# Tuning a nanobody against a DUF2969 family protein

The target is a DUF2969 family protein from Agrilactobacillus fermenti.

Target sequence: MAKKEQKIDVEVKDISAGETQKFELWIKDSAFATITQISEQRFETQFASQIEPRHFKTLDDAINDALMEYNLHRGS

Starting nanobody, numbered sequentially along the chain: QVQLVESGGGLVQAGGSLRLSCAASGRISSDYAMAWFRQAPGKEREFVAAVFRSGVAFYADSVKGRFTISRDNAKNTVFLQMNSLKPEDTAVYYCAANARGIRITLGGENDYWGQGTQVTVSS

The target's site combines a strand running from Ile8 to Asp14, nearby Gln21, Phe23, Gln37 and Phe43, and a helical face spanning Leu59 to Leu67. Every structure and binding outcome here is computed, not measured.

Each round changes the current lead, initially the starting nanobody.

## Round 1: F52P, S54R

Problem: Is predicted binding lost with F52P and S54R?

Solution: Yes, it declines. In CDR2, Phe52 rests against target Val12, Asp14 and Phe23, while Ser54 hydrogen-bonds to target Gln21. The variant has no reliable pose. Losing the aromatic ring may matter, but the swaps cannot be separated.

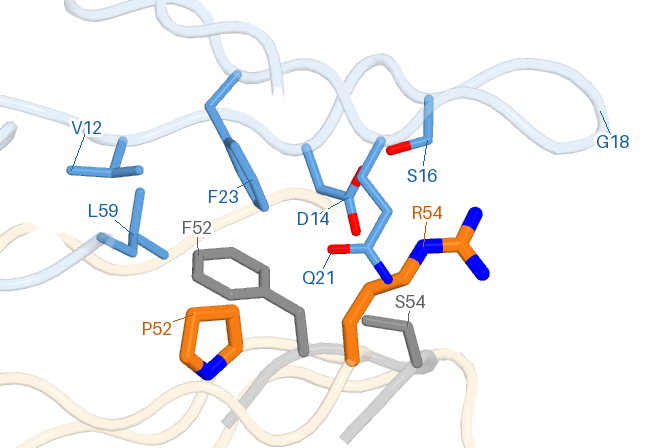
F52P and S54R near target Val12, Gln21 and Phe23, with old side chains gray, new ones orange and target residues blue. These views use one predicted model apiece and draw its polar contacts as dashes; only those that persist from model to model count as bonds in the text.

## Round 2: F52D, R53Y, G101T, G108L

Problem: Is the nanobody predicted to bind worse after F52D, R53Y, G101T and G108L?

Solution: Yes, worse, with no dependable pose. Asp52 plausibly clashes in charge with target Asp14, and Tyr53 cannot keep Arg53's salt bridge to it. Both CDR3 glycines, which border the target strand, also gain bulk.

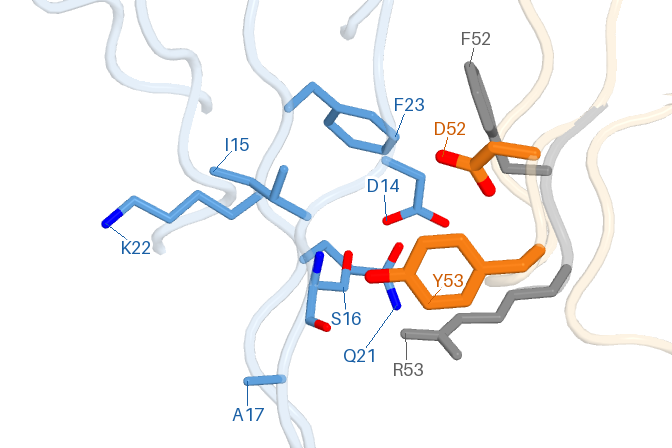
F52D and R53Y overlaid on the lead's pose, near target Asp14, Ser16 and Phe23.

## Round 3: Y59H, R100D, I102L, I104E

Problem: Is predicted binding lower or higher after Y59H, R100D, I102L and I104E?

Solution: Lower, and the placement is uncertain. The original residues hydrogen-bond through their backbones to target Asp60, Asp14, Val12 and Val10, respectively. Adding acids beside this already acidic strand may disrupt the pairing.

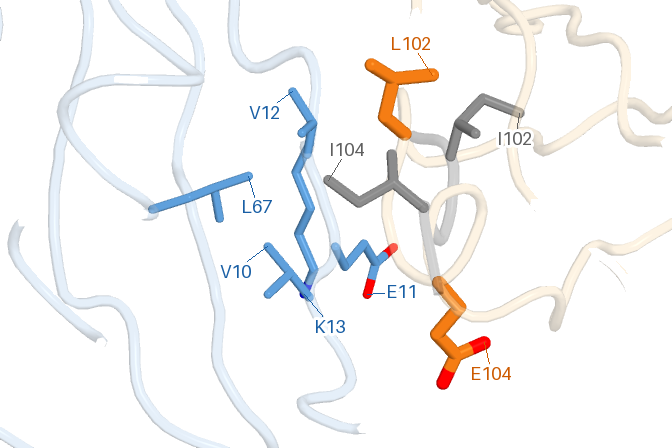
I104E and I102L overlaid on the lead's pose, along target Val10 to Lys13.

## Round 4: F52I, A99S

Problem: Predict the effect of F52I and A99S on complex formation.

Solution: It is predicted to be disfavoured, and no convincing pose emerges. Ala99 has no stable target contact, so suspicion falls on position 52, where branched isoleucine may replace a flat ring poorly.

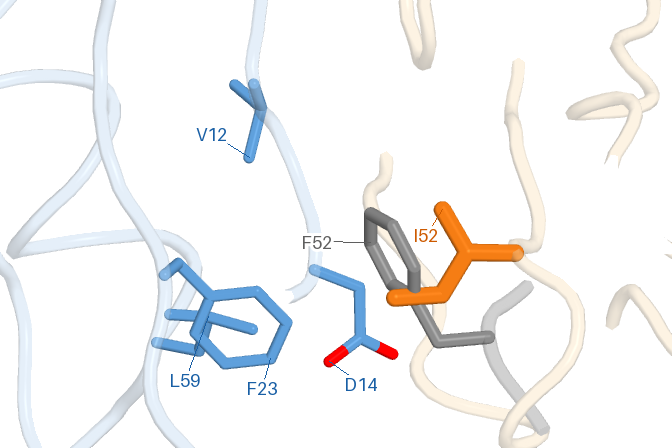
F52I beside target Val12, Asp14, Phe23 and Leu59.

## Round 5: R53H, G101A, I102V, R103G

Problem: Would adopting R53H, G101A, I102V and R103G improve the current lead?

Solution: No, it is predicted to be a lateral change. Salt bridges to target Asp14 and Glu11 vanish, but the pose shifts: binder Ile104 now pairs with target Val12, and binder Leu106 with target Val10. This new backbone pairing may compensate.

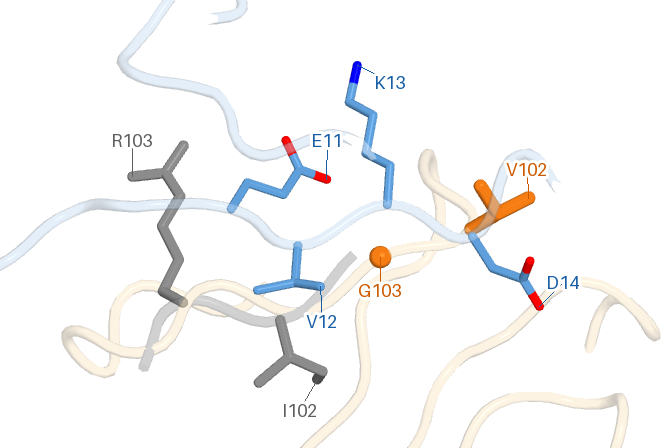
R103G and I102V near target Glu11 to Asp14, with the old binder overlaid on the new pose.

## Round 6: I104F

Problem: Is predicted binding lost with I104F?

Solution: No, it is preserved. Phe104 keeps isoleucine's backbone bond to target Val10 and its packing on Val10 and Val12. The ring also reaches target Leu67, without evident benefit.

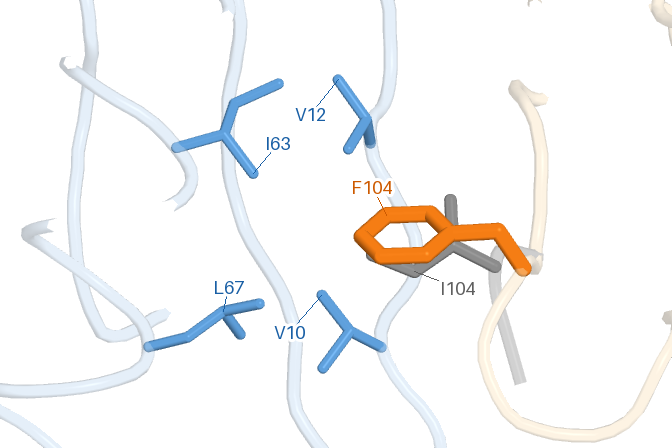
I104F among target Val10, Val12, Ile63 and Leu67.

## Round 7: F52L, S54R, Y59N, I104S

Problem: Is the nanobody predicted to bind worse after F52L, S54R, Y59N and I104S?

Solution: Yes, worse, without a trustworthy pose. Leu52 lacks the ring, and Ser104 is probably too small to cover the target's valines, though any of these swaps could contribute.

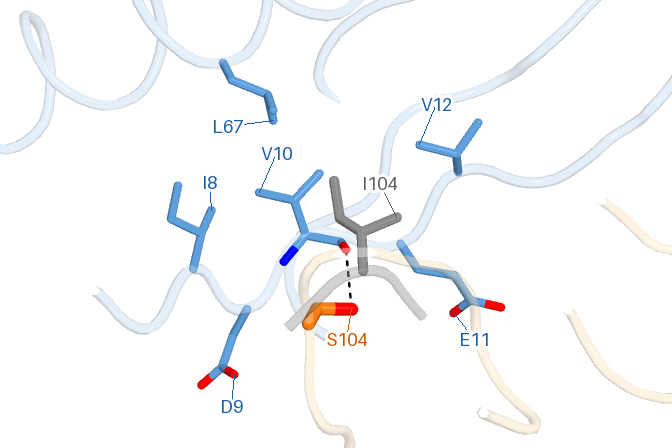
I104S near target Val10, Val12 and Leu67.

## Round 8: I104L

Problem: Is predicted binding lower or higher after I104L?

Solution: Neither; essentially the same. Leu104 retains the backbone bond to target Val10 but packs only against Val12. Binder Phe58 trades target Val12 and Leu59 for Asn64. Similar hydrophobic side chains seem interchangeable here.

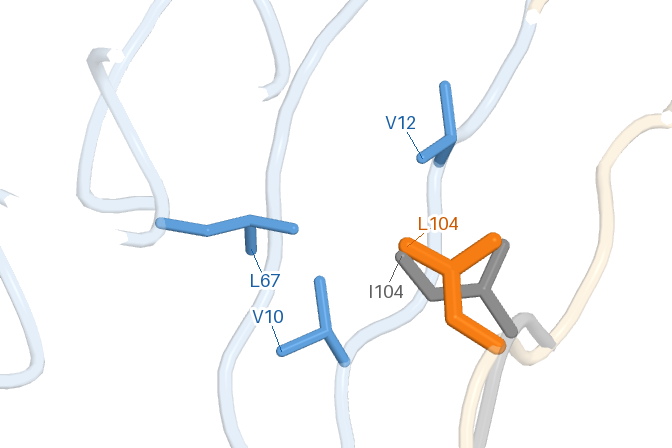
I104L beside target Val10, Val12 and Leu67.

## Round 9: R53N, F58T

Problem: Predict the effect of R53N and F58T on complex formation.

Solution: It is predicted to be largely unaffected. Asn53 gives up the salt bridge to target Asp14. Thr58 covers less surface than phenylalanine but touches target Ile63 and hydrogen-bonds to Asp60. A new salt bridge between binder Glu44 and target Lys7 may help offset the losses.

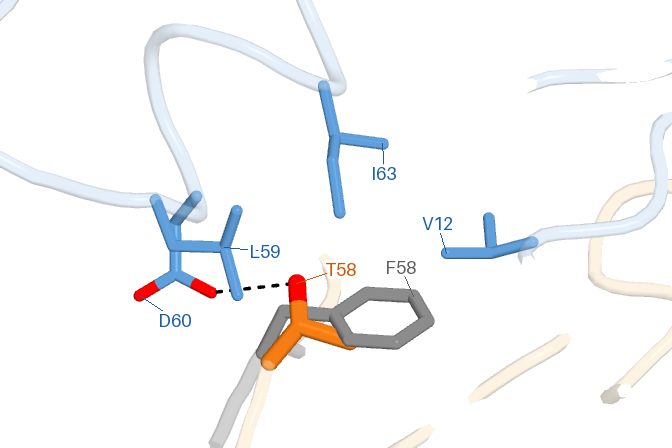
F58T near target Leu59, Asp60 and Ile63.

## Round 10: A57R, N98Y, R103N, G108Y

Problem: Would adopting A57R, N98Y, R103N and G108Y improve the current lead?

Solution: No, a setback is predicted, with no reliable pose. Asn103 cannot keep the salt bridge to target Glu11, but round 5 tolerates that loss. Crowding from the other swaps, including at binder Gly108 beside target Asp9, may contribute.

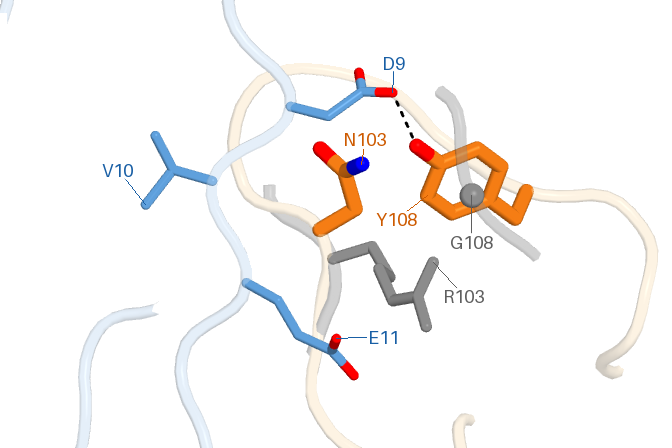
R103N and G108Y near target Asp9, Val10 and Glu11.

## Round 11: R100Y, T105H

Problem: Is predicted binding lost with R100Y and T105H?

Solution: No, it is preserved. Tyr100 keeps the backbone bond to target Asp14, which needs no particular side chain. His105 exchanges threonine's hydrogen bonds to target Ile8, Asp9 and Val10 for packing against Val10.

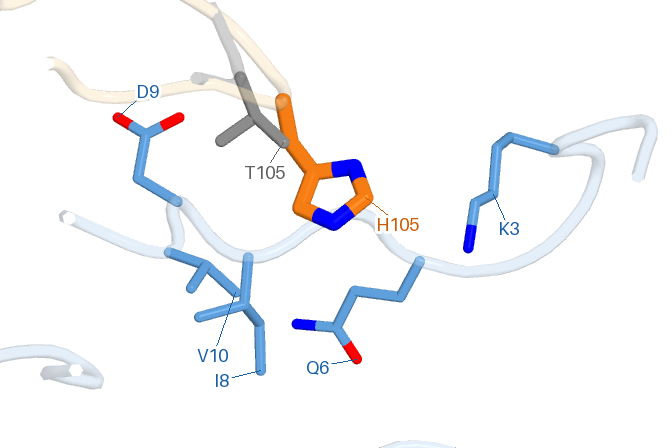
T105H beside target Ile8, Asp9 and Val10.

## Round 12: R53Y, I104W

Problem: Is the nanobody predicted to bind worse after R53Y and I104W?

Solution: Yes, worse, and its placement is unresolved. Tryptophan may be too broad for the space by target Val10 and Val12 that accepts phenylalanine. However, Tyr53 appears in round 2's decline too, so it remains a suspect.

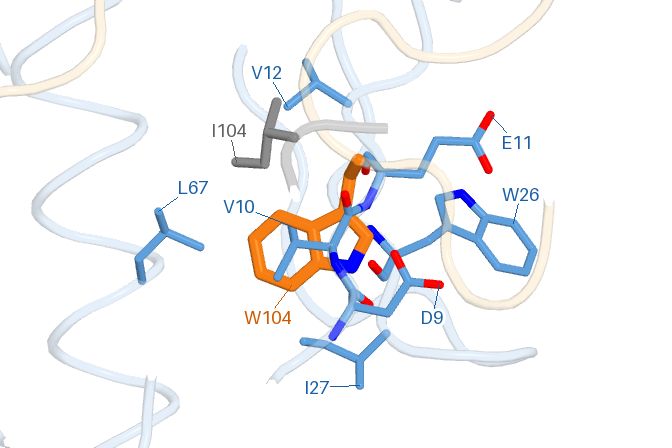
I104W overlaid on the lead's pose, near target Val10, Val12 and Leu67.

## Round 13: L106G

Problem: Is predicted binding lower or higher after L106G?

Solution: Higher, so this variant becomes the current lead. Neither leucine nor glycine holds a steady target contact here, although neighbouring Thr105 gains packing against target Val10. Glycine's flexibility may let CDR3 settle along the strand.

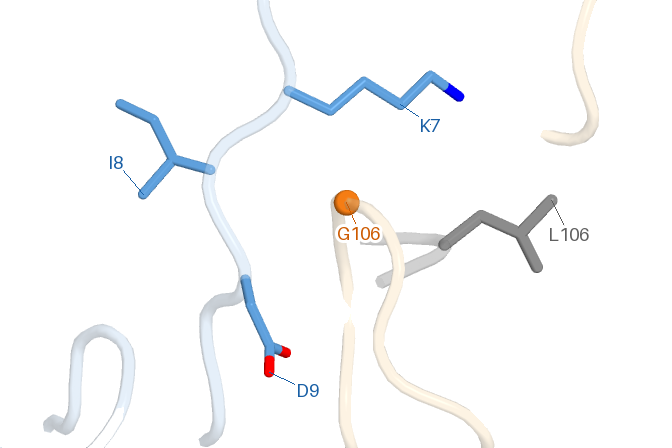
L106G near target Lys7, Ile8 and Asp9.

## Round 14: A57S, R103I, I104R, E109G

Problem: Predict the effect of A57S, R103I, I104R and E109G on complex formation.

Solution: It is predicted to be strongly favoured, and all these swaps carry forward. CDR3's pairing slides by one residue. Gly101 takes over the backbone bond to target Asp14 from Arg100, and Ile103 takes the bond to target Val12 from Ile102.

Arg104 inherits the salt bridge to target Glu11, while binder Ile102 now lies against target Glu11 and Lys13. Because strand side chains alternate faces, this arrangement plausibly matches the target better. Ser57 only grazes the target and Gly109 has no stable contact, but no swap is tested alone.

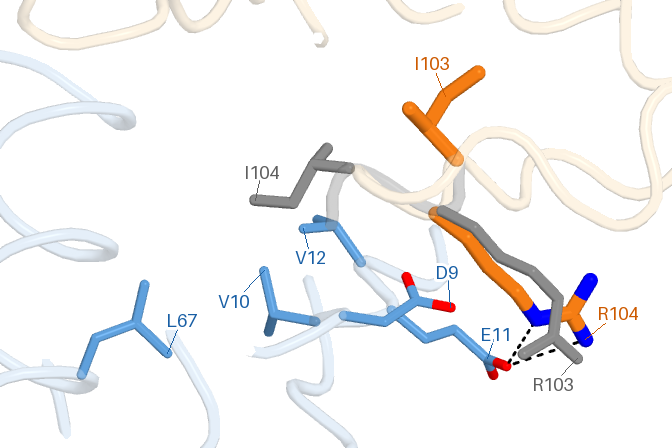
I104R and R103I along target Asp9 to Val12.

## Round 15: G101Y

Problem: Would adopting G101Y improve the current lead?

Solution: No, a large setback is predicted. Tyr101 keeps the backbone bond to target Asp14 and even adds packing there, so the contacts do not explain the drop. The loop may now need glycine's backbone freedom.

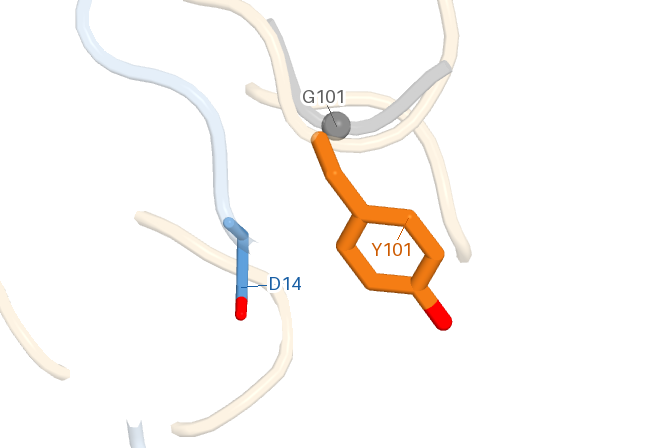
G101Y beside target Asp14.

## Round 16: G101L, G106P

Problem: Is predicted binding lost with G101L and G106P?

Solution: Yes, it declines sharply, leaving no credible pose. In the current lead, these glycines bond through their backbones to target Asp14 and Asp9. Leucine adds bulk, while proline stiffens the chain and lacks an amide hydrogen; either could upset the pairing.

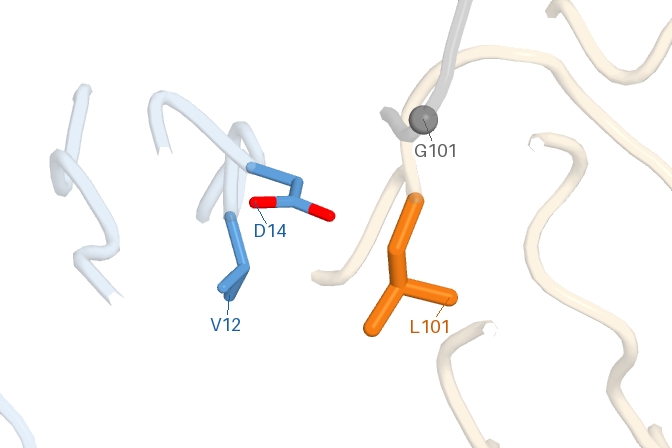
G101L overlaid on the lead's pose, near target Val12 and Asp14.

## Round 17: F52W, A99L

Problem: Is the nanobody predicted to bind worse after F52W and A99L?

Solution: No, it binds better in the prediction and becomes the current lead. Trp52 meets the same target residues as phenylalanine (Val12, Asp14, Phe23 and Leu59), perhaps covering them more fully. Binder Tyr59 regains its backbone bond to target Asp60, though binder Phe58 loses some packing. Leu99 makes no steady contact but could help indirectly.

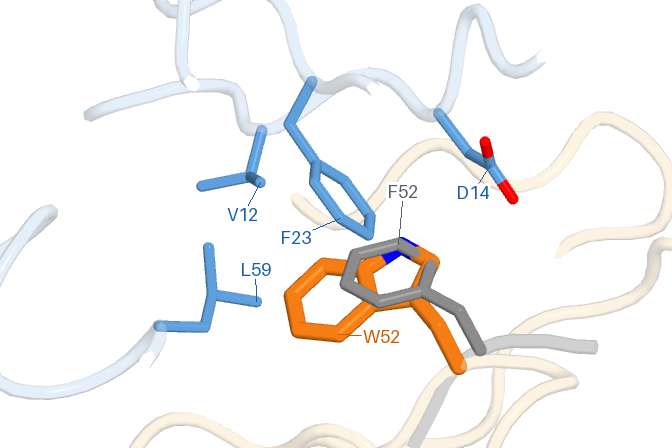
F52W against target Val12, Asp14, Phe23 and Leu59.

## Round 18: F58K, G101Y, I102D, T105I

Problem: Is predicted binding lower or higher after F58K, G101Y, I102D and T105I?

Solution: Much lower, with no dependable pose. G101Y, already damaging alone, may suffice. In addition, Lys58 removes a ring from target Ile63, Asp102 brings an acid near target Glu11, and Ile105 lacks threonine's hydrogen-bonding hydroxyl.

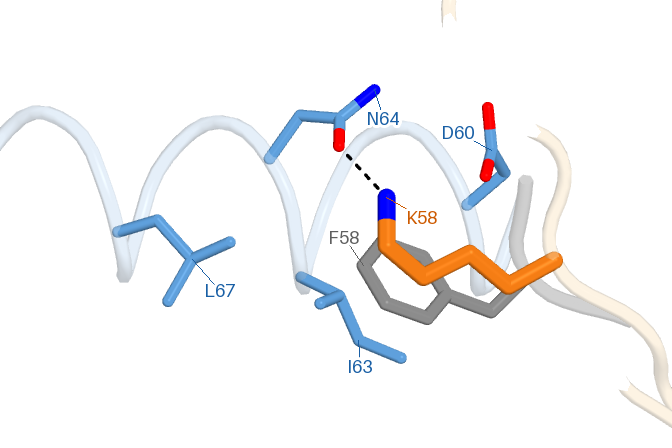
F58K near target Asp60, Ile63 and Asn64.

## Round 19: V56L, I102Y

Problem: Predict the effect of V56L and I102Y on complex formation.

Solution: It is predicted to be favoured, and both swaps are kept. Leu56 retains target Phe23 and Phe43 and trades Leu59 for Gln21, whose hydrogen bond with binder Ser54 disappears. Tyr102, like isoleucine, lies on target Glu11 and Lys13. Either larger side chain might fit more snugly.

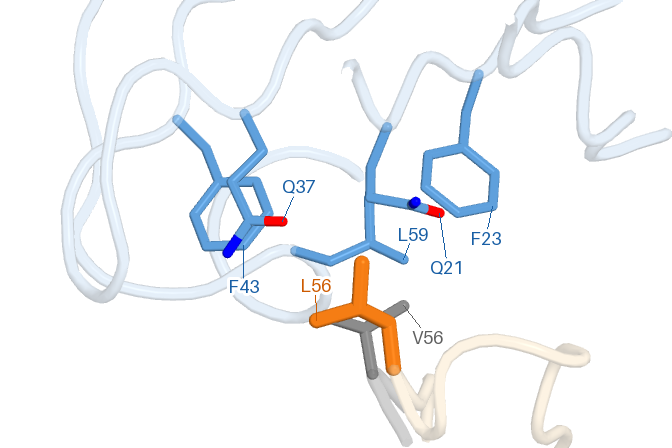
V56L near target Gln21, Phe23, Phe43 and Leu59.

## The resulting design

The best design combines F52W, V56L, A57S, A99L, I102Y, R103I, I104R, L106G and E109G. It is predicted to bind far better than the start, with a confidently modelled interface.

Final sequence: QVQLVESGGGLVQAGGSLRLSCAASGRISSDYAMAWFRQAPGKEREFVAAVWRSGLSFYADSVKGRFTISRDNAKNTVFLQMNSLKPEDTAVYYCAANLRGYIRTGGGGNDYWGQGTQVTVSS

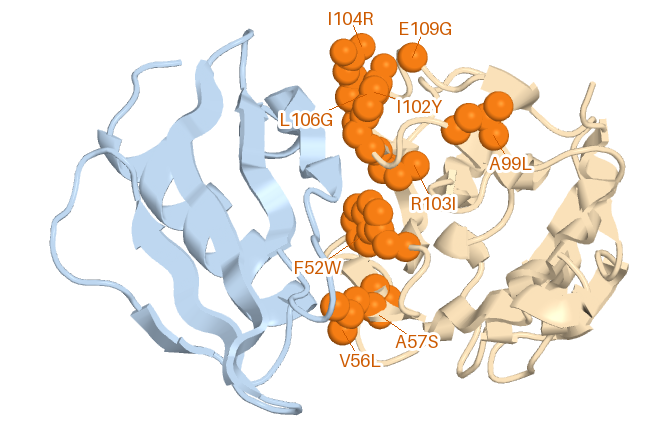
The whole final complex, with the target pale blue, the binder pale orange and changed side chains as orange spheres.

## What this target wants from a binder

The predictions favour a CDR3 that pairs with the target strand through the backbones of Gly101, Ile103, Thr105 and Gly106. They favour glycine at binder positions 101 and 106. The best design also places Tyr102 across target Glu11 and Lys13, and positive Arg104 against Glu11.

In CDR2, they favour a large aromatic at 52 and a hydrophobic residue at 56, both against target Phe23. Binder Phe58, Tyr59 and framework Lys64 meet the target helix around Asp60, although threonine at 58 is tolerated in an earlier design. Arg53's salt bridge appears dispensable.

The clearest thing to avoid is bulk at binder position 101. Non-aromatic residues at 52, added acids facing the strand and proline at 106 also accompany poorer predictions, though only in combination with other swaps.